# Antibody Fv mutations against an ArsR family regulator

The target is an ArsR family DNA-binding transcriptional regulator from Actinomycetes.

Target sequence: MTDFDADSWAARFTLLSDPTRLRLVAEMHAHPGSTVAELAAAVGITENAASQSIRALRDQGWVRSEKAGRMVRYEVVGDAIVHRILHDIIGVGHIAPGHGHDHAHP

Starting Fv, numbered sequentially along each chain: VH: EVKLLESGPGLVAPSESLSITCTISGFSLTDYSVSWIRQPPGKGLEWLGVINKLGSTRFNSLFKSRLSITRDNSKSQVFLEMDSLQTDDTAMYYCAKTDDDGVLDYWGQGTSVTVSS VL: EIVMTQSPKFMSTSIGDRVNITCKATQNVFDFVTWYQQKPGQSPQALIFLASKRHTGVPARFTGSGSGTDFTLTINNVKSEDLADYFCLQNYFRPETFGSGTKLEIK

A model of the two together, with the target as the first chain:
Amino acid sequence: MTDFDADSWAARFTLLSDPTRLRLVAEMHAHPGSTVAELAAAVGITENAASQSIRALRDQGWVRSEKAGRMVRYEVVGDAIVHRILHDIIGVGHIAPGHGHDHAHP
Amino acid sequence: EVKLLESGPGLVAPSESLSITCTISGFSLTDYSVSWIRQPPGKGLEWLGVINKLGSTRFNSLFKSRLSITRDNSKSQVFLEMDSLQTDDTAMYYCAKTDDDGVLDYWGQGTSVTVSS
Amino acid sequence: EIVMTQSPKFMSTSIGDRVNITCKATQNVFDFVTWYQQKPGQSPQALIFLASKRHTGVPARFTGSGSGTDFTLTINNVKSEDLADYFCLQNYFRPETFGSGTKLEIK
């Protein structure tokens, strides 16, 4: 029986109540290993805004980082519950082929 | 001590190009971004673009493809180029150090550019 | 792009007064607002960053408040050296955008 912590999950979901943060997570889900610069460009925010939002997402257990030389690369955490939640809310059925940055709407 | 100094042509004819050099000291271009800002006479500030510590650039869409920013890390210099100048491009042009919070924490003194026949 | 609507455009005040200058963003920029002071003939200098944090060397009489879309710079106990233009800048969305500025005059 899983131990459900409503306070912890409320904090994690509160972080995602912003459409820009949702778009950051969706981008990392579609393109694992993206850098801050790539993520910032994809969602139309500054690199310092992206860096701060990604730090918050990492601290609340949505994403993880891996250092590759001078660059840090980001992806959605491997947690099965997190992956299932994001997969269900993000969906893949309406995302156009390619990088997900074309004119197709999700 | 952090310092930035802009050097530009002063006077430019309409339809010509602008080139400004920002010479920096007291920090490395591989550690901090450099942003470009302009201020038309008696008016507000306009953000033009930035070159980040990895050498990638980004520009204000109002200027479309007229802008180019490059750098030479070994000379501690950043270069702004702007094409197809018109009289409304007359302004004081600044370079500024940009910290990790996006604060323009150190500005050059600016260089005045006048676009006139 | 994000429009920062700054008001008032002009303000005339007396030494010792309390002054409020506002910026309103067209979208939520969280606390990604920086206030700059530009004294006559000088380059701008940072006053307040992340909406409410004083930059190094800035007197305590300068305070920033707000988050989201509404931001205020407050100058308490105005001094003669506060004669300047004041600008907000949002740096959450691309491109970074300045407010149109507030000219503060001292009577």
């Amino acid at each position: 029986m899983t131990d459900f912590d409503a306070d912890s999950w409320a904090a994690r979901f509160t972080l995602l109540s912003d459409p820009t943060r949702l778009r950051l997570v969706a981008e990392m889900h579609a393109h694992p290993g993206s850098t801050v610069a790539e993520l910032a460009a994809a969602v139309g925010i500054t690199e310092n805004a992206a860096s701060q939002s990604i730090r918050a997402l990492r601290d609340q257990g949505w994403v993880r980082s891996e250092k590759a030389g001078r660059m840090v690369r980001y992806e959605v955490v491997g947690d099965a519950i997190v992956h299932r939640i994001l997969h269900d809310i993000i969906g893949v059925g309406h995302i156009a082929p390619g990088h997900g940055h074309d004119h197709a709407h999700p | 001590e952090v310092k930035l100094l802009e050097s530009g042509p002063g006077l430019v004819a309409p339809s010509e190009s602008l080139s400004i050099t920002c010479t920096i000291s007291g920090f490395s271009l591989t550690d901090y971004s450099v942003s470009w800002i302009r201020q038309p006479p008696g008016k507000g500030l306009e953000w033009l673009g930035v070159i980040n510590k990895l050498g990638s650039t980004r520009f204000n869409s109002l200027f479309k493809s007229r802008l180019s920013i490059t750098r030479d890390n070994s000379k501690s210099q950043v270069f702004l180029e702007m094409d197809s100048l018109q009289t409304d491009d007359t302004a004081m042009y600044y370079c500024a150090k940009t910290d990790d919070d996006g604060v323009l924490d150190y500005w050059g003194q600016g260089t005045s550019v006048t676009v006139s026949s | 792009e994000i429009v920062m609507t700054q008001s008032p455009k002009f303000m005339s005040t007396s030494i010792g007064d309390r002054v409020n200058i506002t910026c309103k963003a067209t979208q939520n920029v969280f606390d990604f607002v920086t206030w700059y002071q530009q004294k006559p003939g000088q380059s701008p200098q940072a006053l307040i960053f992340l909406a409410s944090k004083r930059h190094t060397g800035v007197p305590a009489r300068f305070t920033g408040s707000g988050s989201g879309t509404d931001f205020t710079l407050t100058i308490n106990n105005v001094k003669s050296e506060d004669l300047a233009d004041y600008f907000c800048l949002q740096n959450y969305f691309r491109p970074e955008t300045f407010g149109s500025g507030t000219k503060l005059e001292i009577k």

All structures and binding outcomes here are computed predictions, and none has been measured.

## Trial 1: heavy K53E

Heavy K53E is predicted to bind worse than the starting design. Lys53, in CDR-H2, has no consistent contact with the target, and the mutant cannot be placed reliably. The mutation reverses a charge, but the contacts do not explain the loss. The starting design remains the current lead.

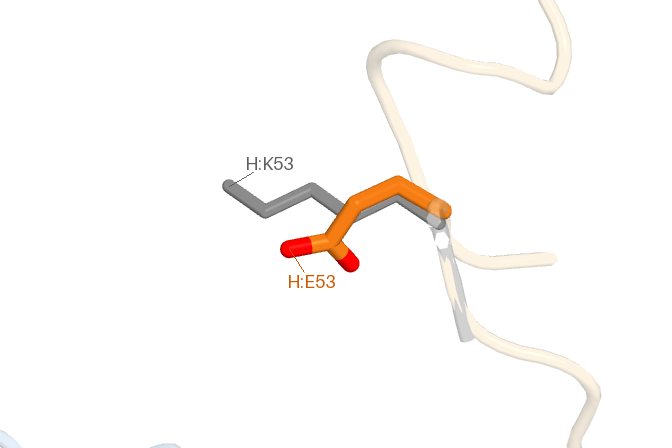
Heavy K53E is overlaid on the earlier pose, with the old side chain gray, the new one orange and no target residue (otherwise blue) near enough to draw. Throughout, dashed lines are the polar contacts of just the one model drawn; the text follows the consensus of the predictions, so the two can differ.

## Trial 2: heavy G102D/light F30L/light R94P

The combination heavy G102D/light F30L/light R94P is computed to be unfavorable and is dropped. In the current lead, heavy Gly102 grazes target Asn48, and light Phe30 rests against target Asp18 and Arg21. Light Arg94 lies along target Ala41, Gly44 and Ile45, with a backbone-to-backbone hydrogen bond to Gly44.

Proline lacks a backbone NH and restricts loop shape, so it could upset that pairing. However, the mutant has no dependable pose, and any of the three mutations might contribute.

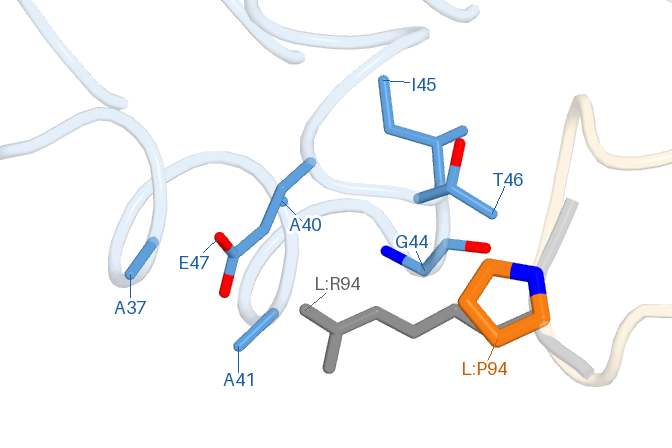
Light R94P is overlaid on the earlier pose near target Ala41, Gly44, Ile45 and Thr46.

## Trial 3: heavy N52L

With heavy N52L, the Fv is predicted to bind better and becomes the current lead. Asn52 in CDR-H2 hydrogen-bonds to target Glu47, whereas leucine simply leans against it.

The surroundings shift too. Heavy Arg58 gains a hydrogen bond to the backbone of target Ala37. Light Arg94 picks up target Thr46 while losing its packing against Ala41 and Gly44 and its hydrogen bond to the Ile45 backbone. Leucine is no obvious partner for a carboxylate, so the benefit may come from this rearrangement.

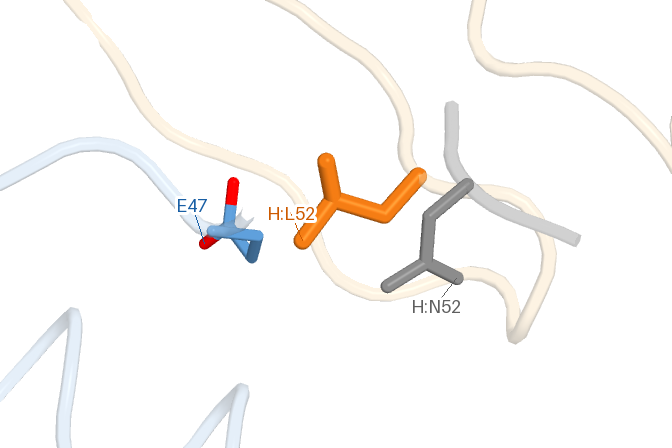
Heavy N52L is shown beside target Glu47.

## Trial 4: heavy L54F/heavy D99S/light Y92T

Heavy L54F/heavy D99S/light Y92T is predicted to bind far worse, so the current lead stands. Heavy Leu54 has no regular partner at this stage, and heavy Asp99 only brushes target Asn48. Light Tyr92, in CDR-L3, covers target Thr20, Ile45 and Ala49 while its backbone pairs with Thr46.

Threonine is probably too short to span that surface. This makes Y92T the natural suspect, though it is not isolated here and the mutant yields no trustworthy pose.

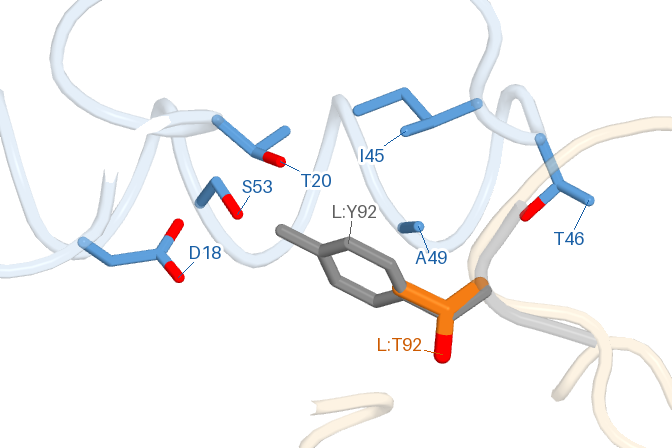
Light Y92T is overlaid on the earlier pose near target Thr20, Ile45, Thr46 and Ala49.

## Trial 5: light R94V

Light R94V is computed to be favorable and is carried forward. In the current lead, Arg94 forms a salt bridge with target Glu47. Valine gives this up but keeps the backbone hydrogen bond to target Gly44 and the packing against Ile45 and Thr46.

Meanwhile, heavy Arg58 leaves target Ala37, settles against Ala41 and hydrogen-bonds to the Ile45 backbone. A compact side chain at light 94 plausibly fits this target loop while making room for Arg58, which could outweigh the lost salt bridge.

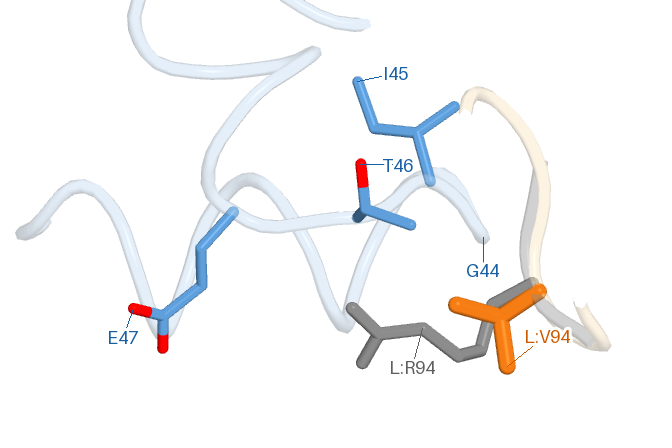
Light R94V is shown with target Gly44, Ile45, Thr46 and Glu47.

## Trial 6: heavy L52N/light F30Y/light D31N

Predicted binding is better with heavy L52N/light F30Y/light D31N, and all three mutations enter the current lead. The restored heavy Asn52 both touches target Glu47 and hydrogen-bonds to it. In CDR-L1, Tyr30 stays against target Asp18 and adds a hydrogen bond to it, though the Arg21 contact of Phe30 is gone. Light Asn31 just reaches target Gln52, where Asp31 had no stable contact.

An amide and a hydroxyl are both sensible donors for acidic residues, but the credit cannot be divided. Since leucine helped earlier, the preference at heavy 52 may depend on its neighbors.

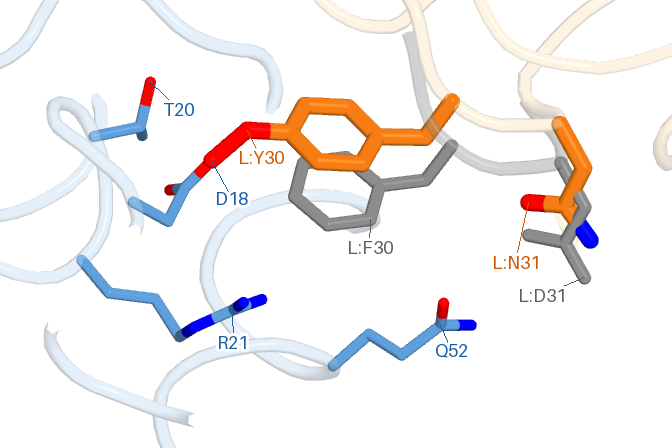
Light F30Y/D31N is shown with target Asp18, Thr20, Arg21 and Gln52.

## Trial 7: heavy R58I

On its own, heavy R58I is predicted to bind far worse and is discarded. Arg58 in CDR-H2 lies against target Ala41 and hydrogen-bonds to the Ile45 backbone, while isoleucine makes no lasting contact. Arginine's long chain ends in a group well suited to backbone carbonyls, and isoleucine probably fails for lack of both that reach and a side-chain donor.

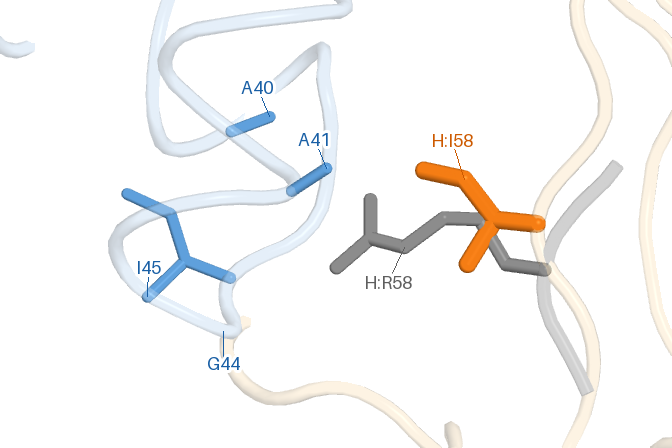
Heavy R58I is shown with target Ala40, Ala41, Gly44 and Ile45.

## Trial 8: heavy D100Q

Heavy D100Q leaves predicted binding about the same and is not adopted. Asp100 in CDR-H3 hydrogen-bonds through its backbone to target Asn48, which glutamine touches only lightly. Neither that bond nor the negative charge seems to contribute much.

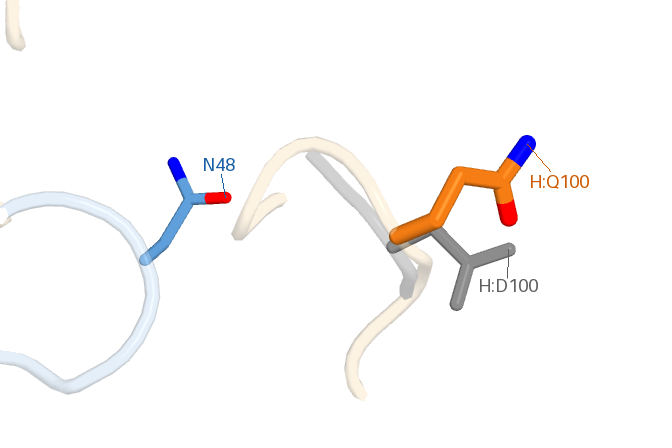
Heavy D100Q is shown beside target Asn48.

## Trial 9: heavy L54A/heavy R58E/light Y92D

Together, heavy L54A/heavy R58E/light Y92D are computed to be strongly unfavorable, and none is kept. Heavy Leu54 now rests on target Met71, which alanine would struggle to reach. Glutamate at heavy 58 cannot replace arginine as a donor to the target Ile45 backbone, and aspartate at light 92 puts a charge where a ring covers a largely nonpolar patch. No reliable pose emerges, so these remain possible causes.

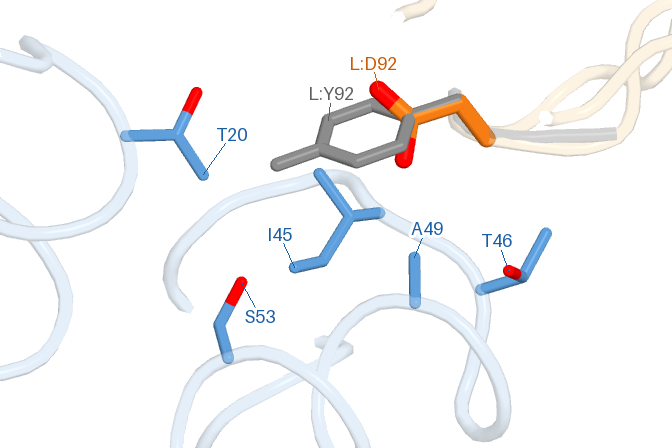
Light Y92D is overlaid on the earlier pose near target Thr20, Ile45, Thr46 and Ala49.

## Trial 10: heavy L54M/light N91G/light Y92A

The heavy L54M/light N91G/light Y92A mutant is predicted to bind far worse, leaving the current lead in place. Heavy Met54 still meets target Met71, and light Gly91 and Ala92 keep their backbone hydrogen bonds to target Thr46.

What disappears is the packing of light Tyr92 against target Thr20, Ile45 and Ala49, along with that of light Val94 against Ile45. Light Tyr30 gains a hydrogen bond to Thr20, apparently without compensating. Backbone pairing alone seems insufficient, although glycine's flexibility could also carry a cost.

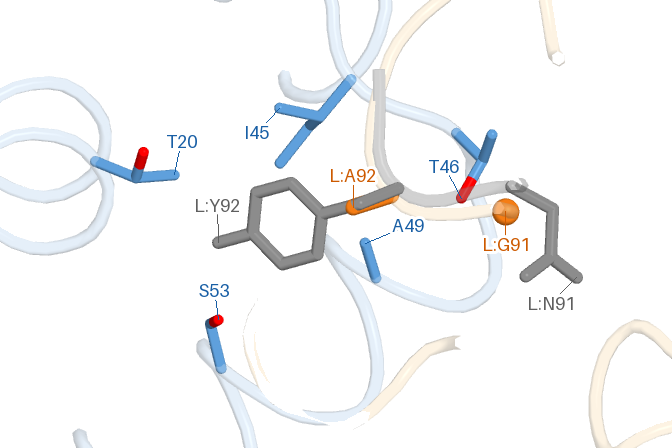
Light N91G/Y92A is shown with target Thr20, Ile45, Thr46 and Ala49.

## Trial 11: light Y92L

Light Y92L is computed to be unfavorable and is set aside. Leucine preserves the backbone bond to target Thr46 and the contact with Ile45, but loses Thr20 and Ala49. This single mutation suggests that being hydrophobic is not enough here, and that the length and flat face of tyrosine matter.

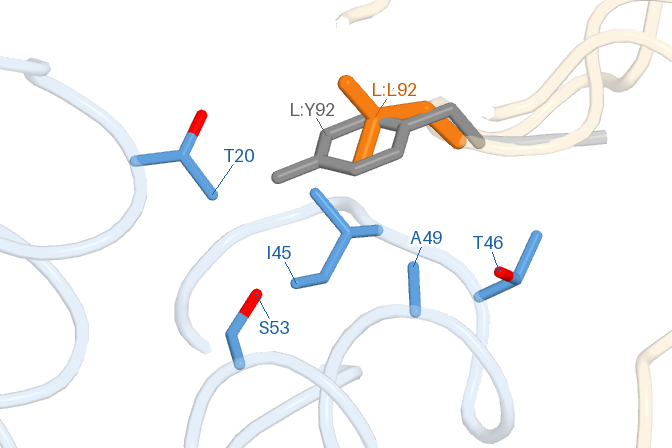
Light Y92L is shown with target Thr20, Ile45, Thr46 and Ala49.

## Trial 12: heavy T98Y

Heavy T98Y is computed to be roughly neutral, so the current lead keeps threonine. Neither side chain engages the target consistently from this CDR-H3 position. The added ring appears to be tolerated without finding a partner.

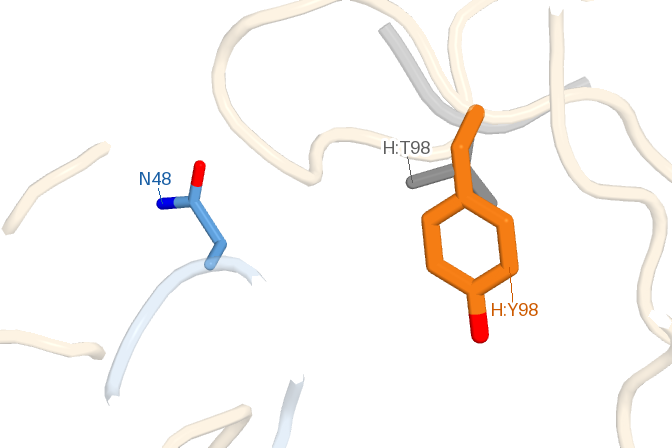
Heavy T98Y is shown near target Asn48.

## Trial 13: heavy L54P/heavy G102A/light Y92W

For heavy L54P/heavy G102A/light Y92W, predicted binding is far worse, and the set is rejected. Heavy Pro54 loses target Met71, while heavy Ala102 makes fuller contact with target Asn48 than glycine did. Light Trp92 retains target Thr20, Ala49 and the Thr46 backbone bond, but misses Ile45.

The bulkier ring may fit less well, or proline may distort CDR-H2. This trial cannot tell how tryptophan would fare alone.

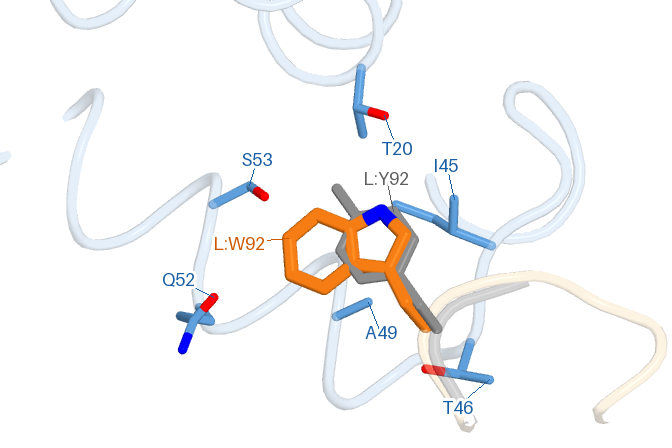
Light Y92W is shown with target Thr20, Ile45, Thr46 and Ala49.

## Trial 14: light V94Y

Light V94Y is predicted to bind much worse, and valine stays. Val94 sits against target Ile45 and Thr46 with its backbone bonded to Gly44, whereas the tyrosine mutant has no convincing pose. Crowding is a reasonable inference, since valine also outperforms the longer arginine here.

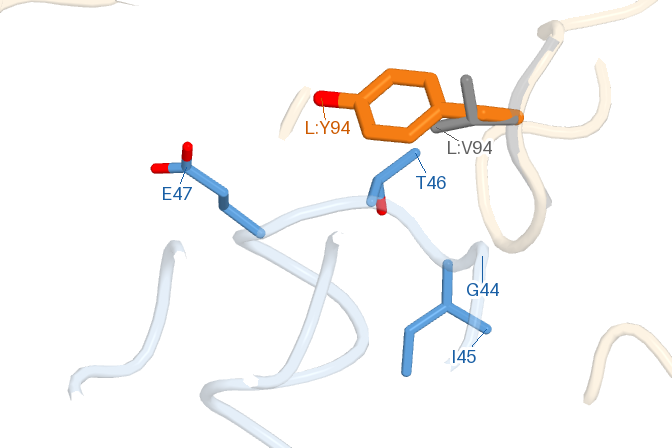
Light V94Y is shown with target Gly44, Ile45, Thr46 and Glu47.

## Trial 15: light N31D/F32Q/P95Y

Light N31D/F32Q/P95Y is computed to be highly unfavorable and goes no further. Light Phe32 lies across Asn48, Ala49 and Gln52 on a target helix, while Asn31 only skims Gln52 and Pro95 has no steady partner. Glutamine removes a broad aromatic face, and replacing proline may reshape CDR-L3. With the mutant's placement uncertain, neither explanation can be singled out.

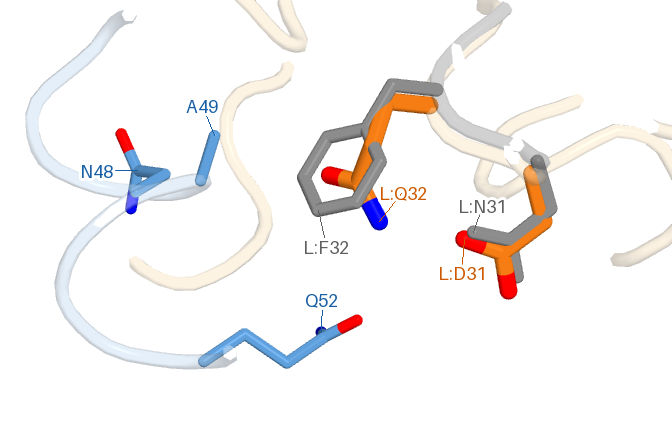
Light N31D/F32Q is overlaid on the earlier pose near target Asn48, Ala49 and Gln52.

## Trial 16: heavy N52R/heavy R58F/light E96V

Heavy N52R/heavy R58F/light E96V is predicted to bind far worse and does not replace the current lead. The mutations remove heavy Asn52 from target Glu47, heavy Arg58 from Ala41 and Ile45, and light Glu96 from Thr46.

Arginine near Glu47 looks attractive on charge alone, but no credible pose supports a salt bridge. Phenylalanine cannot supply the hydrogen bond of Arg58, which fits the R58I result, though the other mutations may share responsibility.

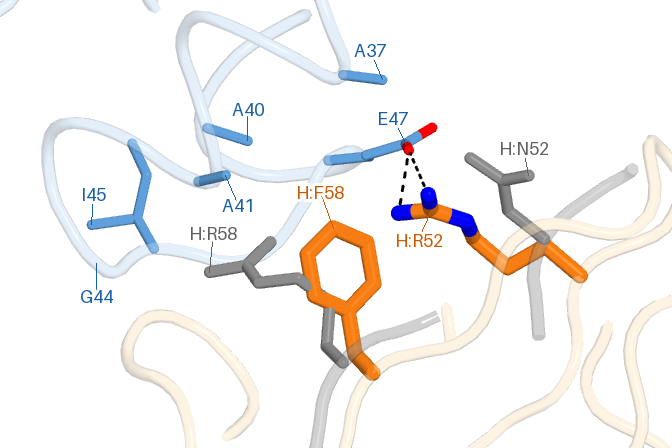
Heavy N52R/R58F is shown with target Ala41, Gly44, Ile45 and Glu47.

## Trial 17: light Y92I

With light Y92I, the Fv is predicted to bind worse, so tyrosine is retained. Isoleucine holds target Ile45, Ala49 and the Thr46 backbone bond, but falls short of Thr20. New hydrogen bonds, from light Tyr30 to target Thr20 and from the light Asn91 backbone to target Asn48, do not close the gap. As with leucine, incomplete coverage of the patch is the likely cause.

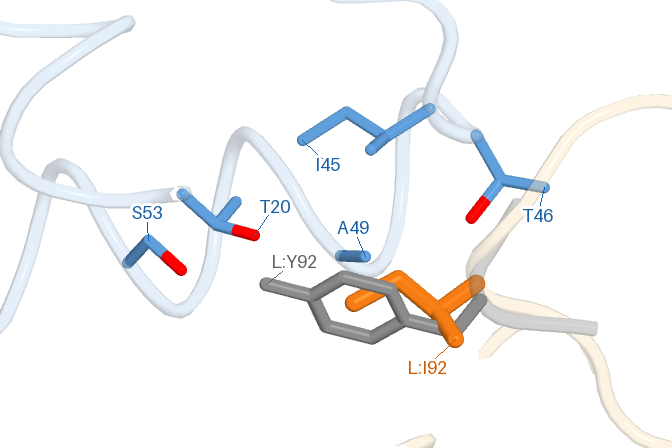
Light Y92I is shown with target Thr20, Ile45, Thr46 and Ala49.

## The resulting design

The best design is the lead from trial 6, which carries light F30Y/D31N/R94V and the original heavy chain. It is predicted to bind far better than the start, with moderate confidence in the modelled interface.

Final sequence: VH: EVKLLESGPGLVAPSESLSITCTISGFSLTDYSVSWIRQPPGKGLEWLGVINKLGSTRFNSLFKSRLSITRDNSKSQVFLEMDSLQTDDTAMYYCAKTDDDGVLDYWGQGTSVTVSS VL: EIVMTQSPKFMSTSIGDRVNITCKATQNVYNFVTWYQQKPGQSPQALIFLASKRHTGVPARFTGSGSGTDFTLTINNVKSEDLADYFCLQNYFVPETFGSGTKLEIK

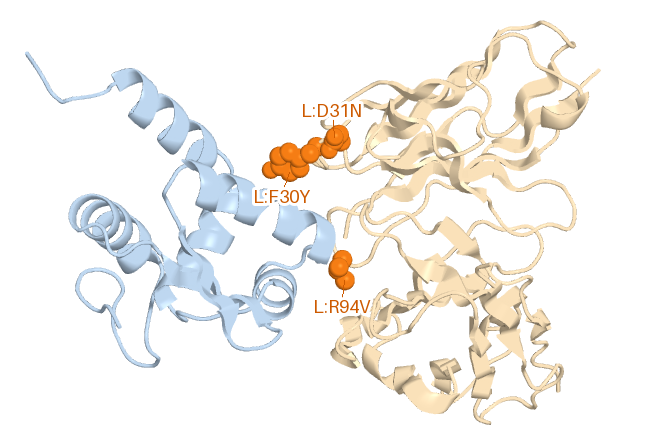
The final complex is shown with the target pale blue, the Fv pale orange and the side chains that differ from the start as orange spheres.

## What this target wants from a binder

The predictions favor a CDR-L3 that follows the target loop from Gly44 to Thr46, hydrogen-bonding through the backbones of light Asn91, Tyr92 and Val94, with light Phe93 and Glu96 packed alongside. Single mutations support tyrosine at light 92 to span target Thr20, Ile45 and Ala49, compact valine at light 94, and arginine at heavy 58 to reach the target Ile45 backbone.

Around that core, the favored design offers hydrogen-bond donors to the target's acids, with light Tyr30 at Asp18 and heavy Asn52 at Glu47. It also places light Phe32 against the target helix at Asn48 and heavy Leu54 against target Met71. The evidence for these is less direct, coming from combined mutations.

The predictions argue against aliphatic replacements at light 92, bulky side chains at light 94, losing the long donor at heavy 58, and glutamate at heavy 53. The mutations tried at heavy 98 and 100 make little computed difference.